User: The target is the bacterial ribonuclease VapC: MSRAVLDASALLALLNQEVGAEKVAPFLADAAISTVNLAEVVTRLALAGMPESAIREVLNVLPLETVLFDVEQSIEVGLLAPATRPSGLSLGDRVCLVLARRLDATAVTADQAWADIDAGVSVKLIR

The starting nanobody, numbered sequentially along its chain, is: QVQLVESGGGLVQPGRSLRLSCAASGYTLGGIWVAWYRQAPGKQRELVASIALENVIDYADSVKGRFTISRDNGKNTVYLQMNSLKPEDTAVYYCNVPLKDYWGQGTQVTVSS

Folding the sequences together gives this model.
């Protein structure tokens, strides 16, 4: 099983025990997430009313490596846009794909739009 | 369909205890973020307590030390133990799954002498 990089939808599915959450769990032993996708998750929790202290504790107990988003990743994300535009992937989606490519990892998502992406990255759809 | 049903409310004297239950059908509560809110007449709904994952627990300052949230995954139920009740705890109490915006119908708690 290769290393996994989670997008926001995959992590939210796990946190909310949605359909597909069981497919995320096996990856947690060696999973990473970009700080950009983490911000998306925190945004969803905050908008739903989770207090800051609870958000911080949730992130602290999850066995995820957080990876800082840097200038080189920014360039790679922009350069990935032409290949991913037909599928409508967001900026955050491309961030996840770039990190997965850099780590030689599988990108894990709940978003079926990723099924047809030709970005040189293995993708696991959890739904 | 998903249903959240609160129970355990009632009329009690100050200083007494109540235990609220939130039972779910059509949805599994274990491990997810579940919250108790309350709303007093004329006031905004406020967060009282929440539980996420196995044991990530948060309380409003006004209830810390008096209220305890817990869950029983075998019964698919979340509880709010409310001790040392005060008149200002009088409200309708709601169970909620915030990320899905699922709400129960609420249970009335009235604390008066």
């Amino acid at each position: 099983m290769s290393r996994a990089v989670l997008d926001a939808s995959a992590l939210l599915a796990l946190l909310n025990q949605e359909v597909g959450a069981e497919k995320v769990a096996p990856f947690l032993a060696d999973a990473a997430i970009s700080t950009v996708n983490l911000a998306e998750v925190v945004t969803r929790l905050a908008l739903a009313g989770m207090p800051e202290s609870a958000i911080r504790e949730v992130l602290n107990v999850l066995p995820l490596e957080t990876v800082l988003f840097d200038v080189e990743q920014s360039i790679e994300v922009g350069l990935l846009a032409p290949a991913t535009r037909p599928s409508g992937l967001s900026l955050g989606d491309r961030v996840c794909l770039v990190l997965a490519r850099r780590l030689d990892a599988t990108a894990v998502t709940a978003d079926q739009a990723w099924a047809d992406i030709d970005a040189g990255v293995s993708v696991k759809l959890i739904r | 369909q998903v249903q959240l049903v609160e129970s355990g409310g009632g009329l009690v004297q100050p200083g007494r205890s109540l235990r609220l239950s939130c039972a779910a059908s059509g949805y599994t509560l274990g491990g997810i973020w579940v919250a108790w809110y309350r709303q007093a007449p004329g006031k905004q709904r406020e967060l009282v307590a929440s539980i996420a994952l196995e044991n990530v627990i948060d309380y409003a300052d006004s209830v810390k030390g008096r209220f305890t949230i817990s869950r029983d995954n075998g019964k698919n139920t979340v509880y709010l133990q409310m001790n040392s009740l005060k008149p200002e705890d009088t409200a309708v109490y709601y169970c909620n799954v915030p990320l899905k915006d699922y709400w129960g119908q609420g249970t009335q708690v009235t604390v008066s002498s």

Model: All structures and binding effects here are computed estimates that only experiments could confirm.

User: What happens if the first round mutates the binder's tryptophan 33 to tyrosine?

Model: The variant is predicted to bind much more weakly. Trp33, in CDR1, lies against the target's Ala48, Gly49 and Met50, where a helix gives way to a loop. The variant has no reliable pose, but tyrosine's smaller, more polar ring may cover this patch less well.

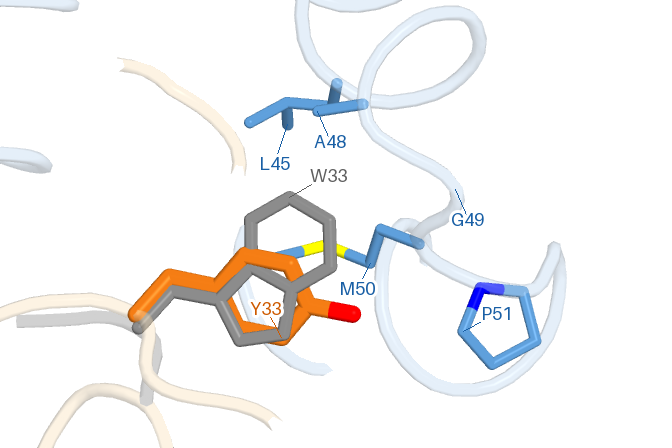
Tryptophan 33 to tyrosine near the target's Ala48, Gly49 and Met50, with the old side chain gray, the new one orange and target residues blue. The close-ups each come from a single predicted structure, whose polar contacts are dashed; the text follows the consensus of the predictions, so the two can differ.

User: What about leucine 99 to tyrosine, in CDR3?

Model: The calculation strongly disfavors it. The binder's Leu99 rests on the target's Asn16 and Leu45, both in helices. Tyr99 yields no dependable model of the complex, and its rigid ring may be too bulky for that space.

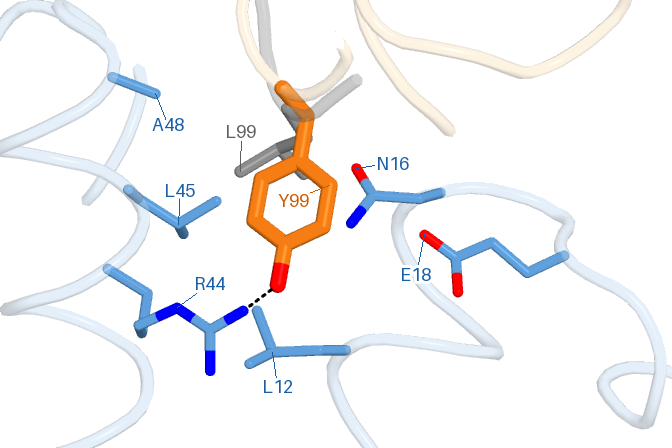
Leucine 99 to tyrosine, with the target's Asn16, Arg44 and Leu45.

User: And alanine 52 to histidine, in CDR2?

Model: That is expected to hurt badly. The binder's Ala52 only grazes the target's Met50 and Val58, and the variant cannot be placed with confidence. A stiff, polar ring plausibly suits these greasy neighbors poorly.

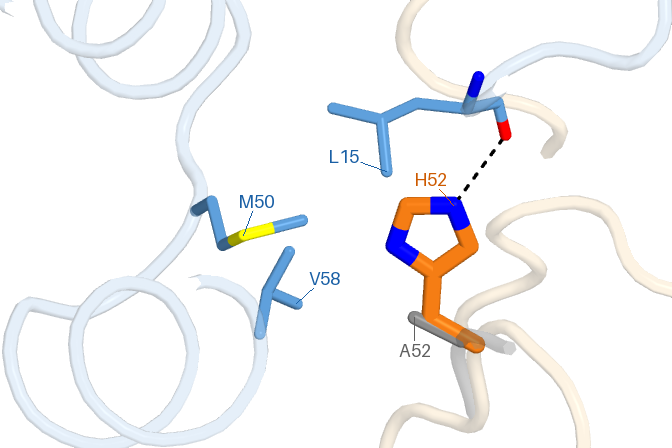
Alanine 52 to histidine, with the target's Leu15, Met50 and Val58.

User: How does tyrosine 27 to glutamine fare, in CDR1?

Model: It is about level by the score, so the starting design stays. The binder's Tyr27 hydrogen-bonds to the target's Asn16, including its backbone, whereas Gln27 just brushes Asn16 and Gln17. The binder also loses Gly30's backbone hydrogen bond to Gln17 and Lys100's salt bridge to Glu18, while its Leu53 gains the target's Leu15 and Leu62. The added nonpolar contact may offset the polar losses.

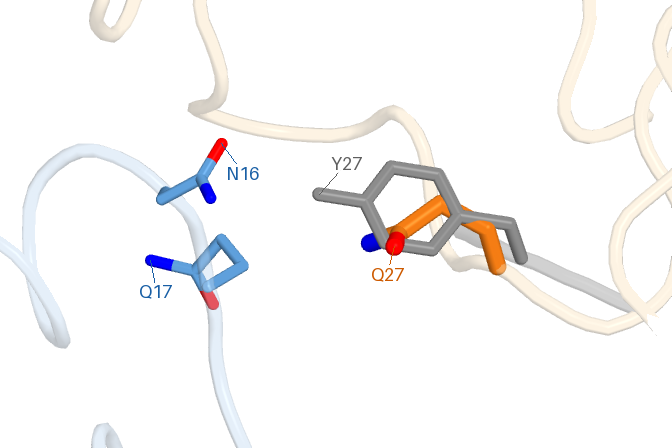
Tyrosine 27 to glutamine, with the target's Asn16 and Gln17.

User: What does valine 97 to asparagine do, in CDR3?

Model: Much weaker binding is predicted, with no trustworthy pose. The binder's Val97 hardly meets the target's Asn16, so contacts explain little. Valine may instead support the shape of its own loop.

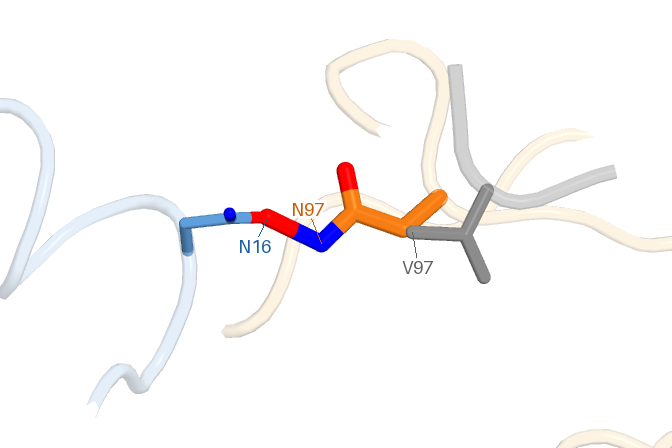
Valine 97 to asparagine, with the target's Asn16.

User: Next door, what about proline 98 to leucine?

Model: This is far inferior by the score. The binder's Pro98 sits against the target's Ala48, and the leucine variant finds no convincing placement. Proline restricts the backbone, so replacing it may loosen CDR3.

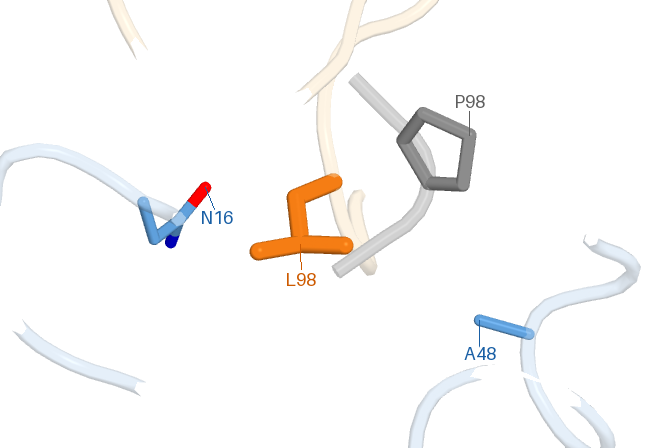
Proline 98 to leucine, overlaid on the earlier pose, with the target's Asn16 and Ala48.

User: And aspartate 58 to tyrosine, in CDR2?

Model: The variant is predicted to bind more tightly and becomes the best design so far. The binder's Asp58 touches the target's Pro51 and hydrogen-bonds to its Ser53. Tyr58 gives up that bond but keeps Pro51, and the binder's Leu53 picks up the target's Leu62. Aromatic rings often stack well on proline, which may outweigh the lost bond.

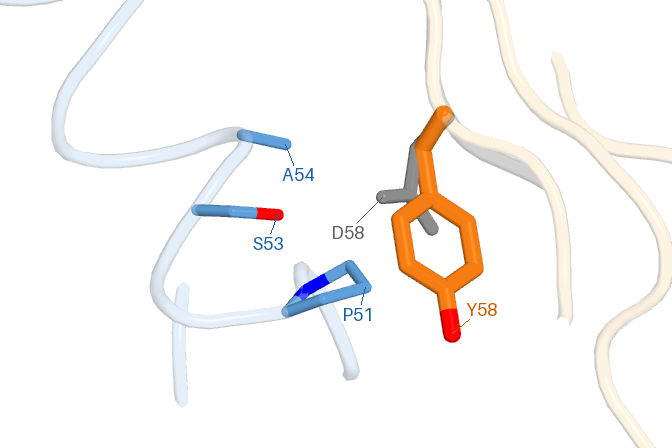
Aspartate 58 to tyrosine, with the target's Pro51, Ser53 and Ala54.

User: With Tyr58 in place, how does leucine 53 to asparagine do?

Model: It is heavily disfavored by the calculation. The binder's Leu53, in CDR2, nestles against the target's Leu15, Val58 and Leu62. No reliable pose emerges with asparagine, which is similar in size but polar, suggesting that this patch needs a hydrophobic partner.

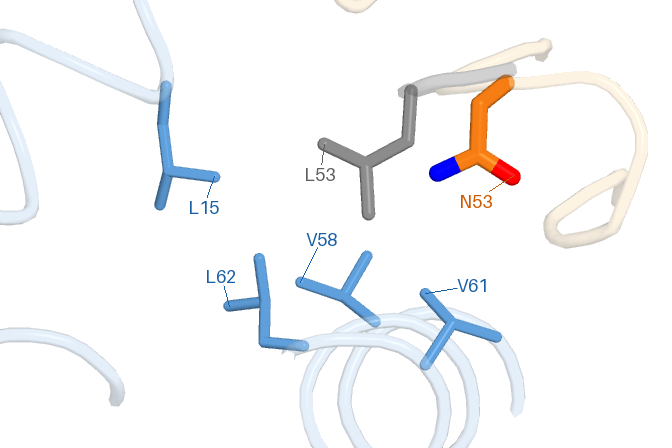
Leucine 53 to asparagine, overlaid on the earlier pose, with the target's Leu15, Val58 and Leu62.

User: What about lysine 100 to asparagine, in CDR3?

Model: This mutation is expected to help, and it joins Tyr58 in the best design so far. The binder's Lys100 leans on the target's Asn16 and Glu18, forming a salt bridge with the latter. Asn100 trades these for a hydrogen bond to Asn16. Exposed salt bridges often contribute little, and a short amide may cost less to hold still than a long lysine.

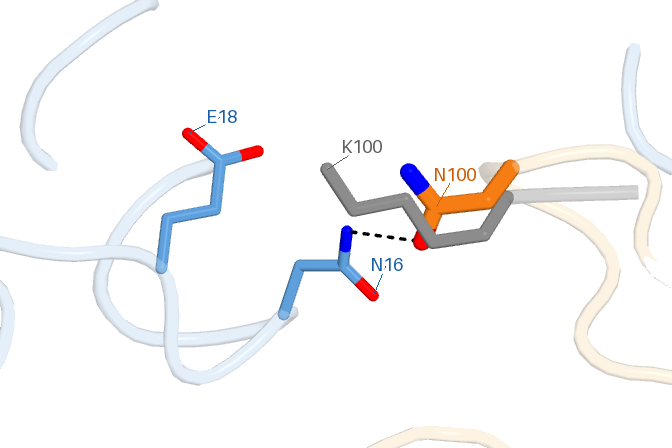
Lysine 100 to asparagine, with the target's Asn16 and Glu18.

User: And glycine 30 to serine, in CDR1?

Model: Predicted binding is essentially unchanged, and the mutation is not kept. In the best design so far, the binder's Gly30 only skims the target's Gln17, and Ser30 does likewise. The added hydroxyl apparently finds no partner.

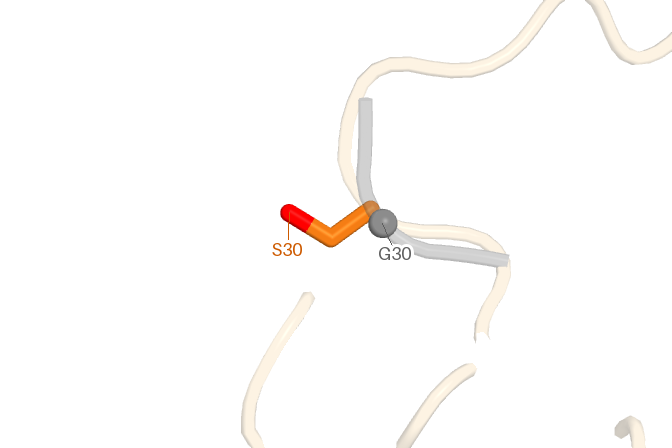
Glycine 30 to serine, with no target residue close enough to be drawn.

User: What happens with proline 98 to arginine?

Model: The calculation disfavors it by a wide margin, and the pose is uncertain. The binder swaps a compact ring resting on the target's Ala48 for a long, charged chain. As with leucine, losing proline's backbone restraint may be the cause.

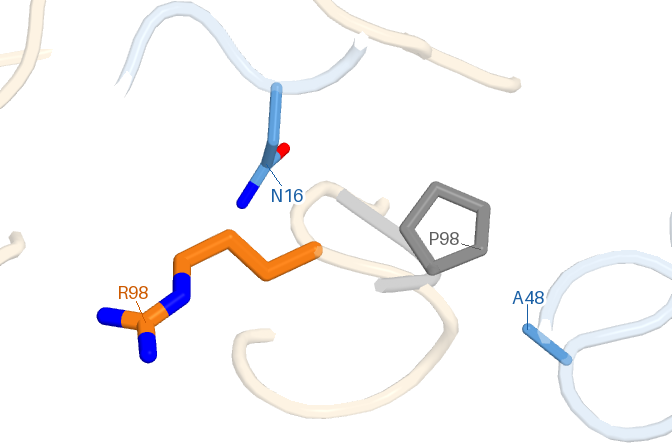
Proline 98 to arginine, overlaid on the earlier pose, with the target's Asn16 and Ala48.

User: How about tryptophan 33 to leucine?

Model: It is predicted to bind far more weakly. The binder's Trp33 now spans the target's Leu45, Ala48, Gly49 and Met50, while the variant has no credible pose. Since neither an aromatic tyrosine nor a greasy leucine substitutes, tryptophan's broad surface probably matters.

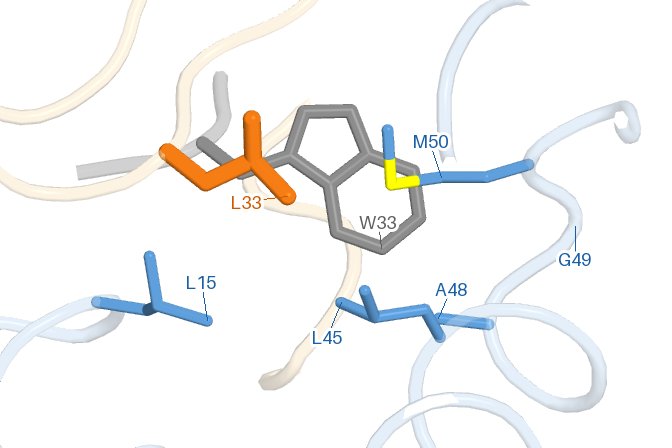
Tryptophan 33 to leucine, with the target's Leu45, Ala48, Gly49 and Met50.

User: And proline 98 to isoleucine?

Model: That is expected to hurt a great deal. In place of proline's contact with the target's Ala48, Ile98 touches Met50 and makes a backbone hydrogen bond to Asn16. The binder's Trp33 shifts from the target's Ala48 and Gly49 to its Leu15 and Val58. The binder's Ile32 loses Asn16, and its Leu47 gains Met50. The new contacts apparently do not repay the disturbed fit.

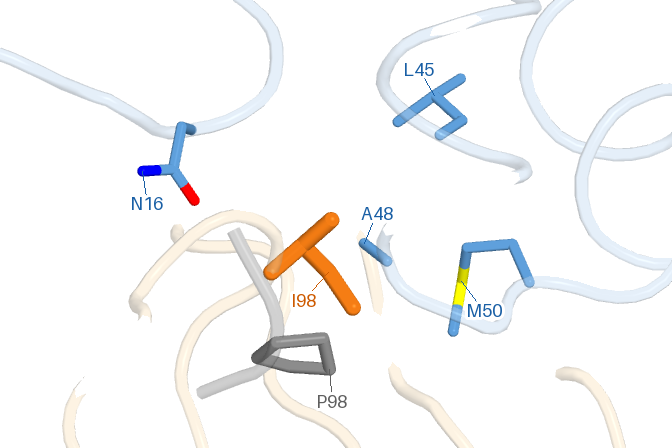
Proline 98 to isoleucine, with the target's Asn16, Ala48 and Met50.

User: What about proline 98 to glycine?

Model: By the score, it is greatly inferior. The binder adopts a different pose, with Gly98 off the target's Ala48 and scarcely reaching Gly49. Tiny, greasy and charged replacements all fare poorly, which points to proline's rigidity more than its size.

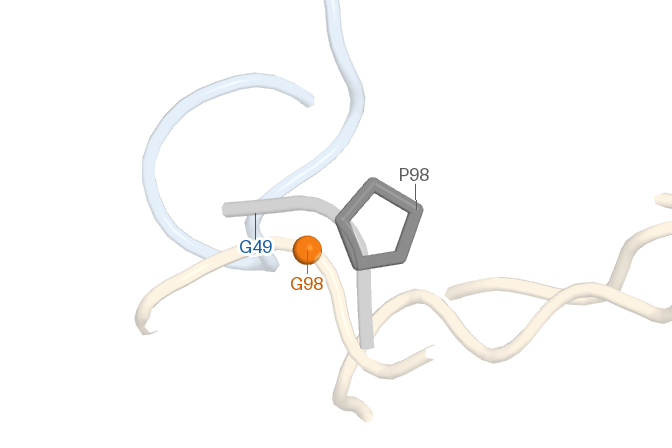
Proline 98 to glycine, with the old binder laid onto the new pose and the target's Gly49 drawn.

User: How does alanine 52 to methionine do?

Model: The calculation favors it, so Met52 joins Tyr58 and Asn100 in the best design so far. Where alanine barely reaches the target's Met50 and Val58, methionine settles against Leu15 and Met50. The binder's Gly31 also gains a backbone hydrogen bond to the target's Gln17, although its Trp33, Leu53 and Pro98 lose the target's Leu45, Val58 and Ala48, respectively. Unlike histidine, a flexible nonpolar chain can probably mold itself to this space.

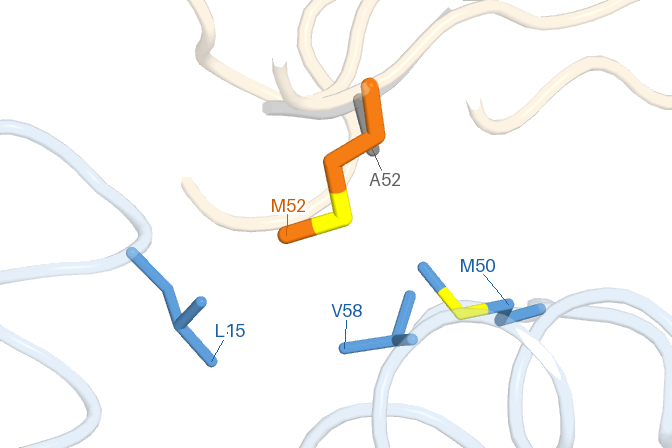
Alanine 52 to methionine, with the target's Leu15, Met50 and Val58.

User: From there, what does leucine 99 to isoleucine do?

Model: Binding is predicted to be much weaker. The binder's Leu99 now contacts the target's Asn16, Arg44 and Leu45, with a backbone hydrogen bond to Arg44. Ile99 retains only Asn16. The binder also loses the hydrogen bonds from its Gly31 and Asn100, while its Val56 gains the target's Val61. Isoleucine branches closer to the backbone, so this round and the one with tyrosine suggest that leucine's particular shape matters.

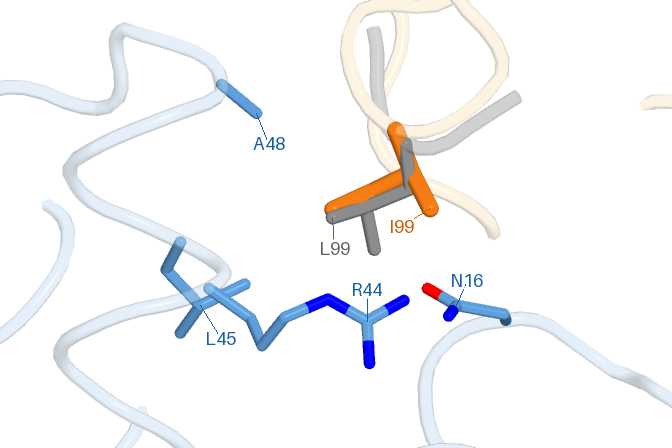
Leucine 99 to isoleucine, with the target's Asn16, Arg44 and Leu45.

User: And isoleucine 32 to tyrosine, in CDR1?

Model: The calculation comes out strongly against it. Both side chains lie against the target's Asn16 and Gln17, so the local contacts do not explain the drop. The binder's Leu99 does lose its backbone hydrogen bond to the target's Arg44, perhaps because the larger ring nudges CDR3.

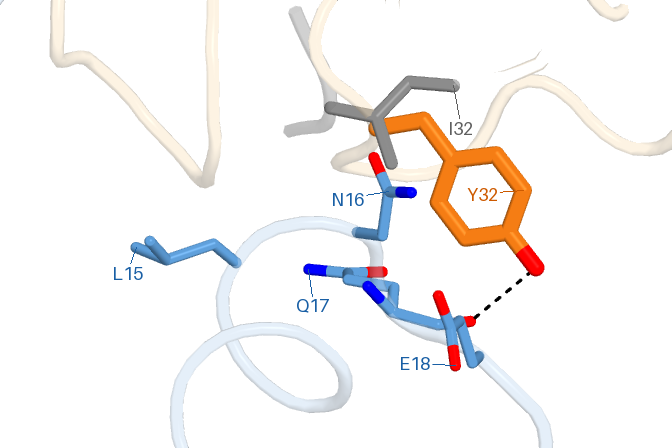
Isoleucine 32 to tyrosine, with the target's Leu15, Asn16, Gln17 and Glu18.

User: Which design is best overall?

Model: The one combining aspartate 58 to tyrosine, lysine 100 to asparagine and alanine 52 to methionine. It is predicted to bind far more tightly than the starting design, and its interface is modelled with confidence.

Its sequence is: QVQLVESGGGLVQPGRSLRLSCAASGYTLGGIWVAWYRQAPGKQRELVASIMLENVIYYADSVKGRFTISRDNGKNTVYLQMNSLKPEDTAVYYCNVPLNDYWGQGTQVTVSS

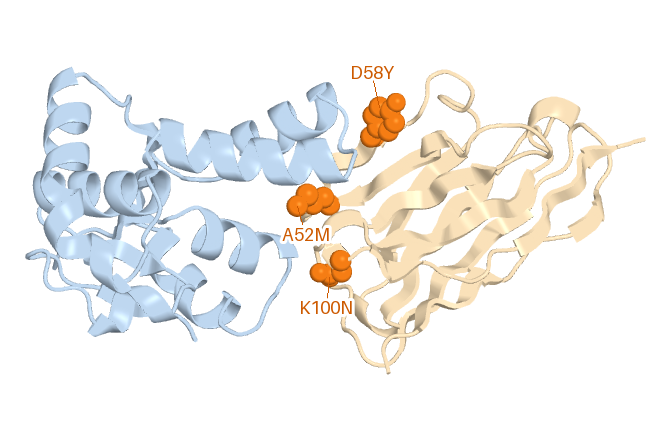
The whole final complex, with the target pale blue, the binder pale orange and side chains that differ from the start as orange spheres.

User: What does this target want from a binder?

Model: The predictions favor nonpolar coverage with closely matched shapes. On the binder, that means a broad Trp33 over the target's Ala48, Gly49 and Met50, a flexible Met52 against Leu15 and Met50, a hydrophobic Leu53 on Leu15, and an aromatic Tyr58 on Pro51. The binder's framework Leu47 also meets Pro51, and its Val56 meets the target's Glu57 and Val58, though neither binder position is tested.

Around the target's Asn16 and Gln17, the predictions favor the binder's compact Ile32 and neutral hydrogen bonds from its Asn100 and the backbone of its Gly31. In CDR3, they favor leucine at 99, reaching the target's Arg44 and Leu45, with Val97 and Pro98 probably holding the loop in shape.

They disfavor smaller residues at binder position 33, polar ones at 52, 53 or 97, tyrosine at 32 or 99, isoleucine at 99, and every replacement tried for Pro98. The mutations tried at 27 and 30 make little difference, and neither the salt bridge to the target's Glu18 nor the hydrogen bond to its Ser53 appears necessary.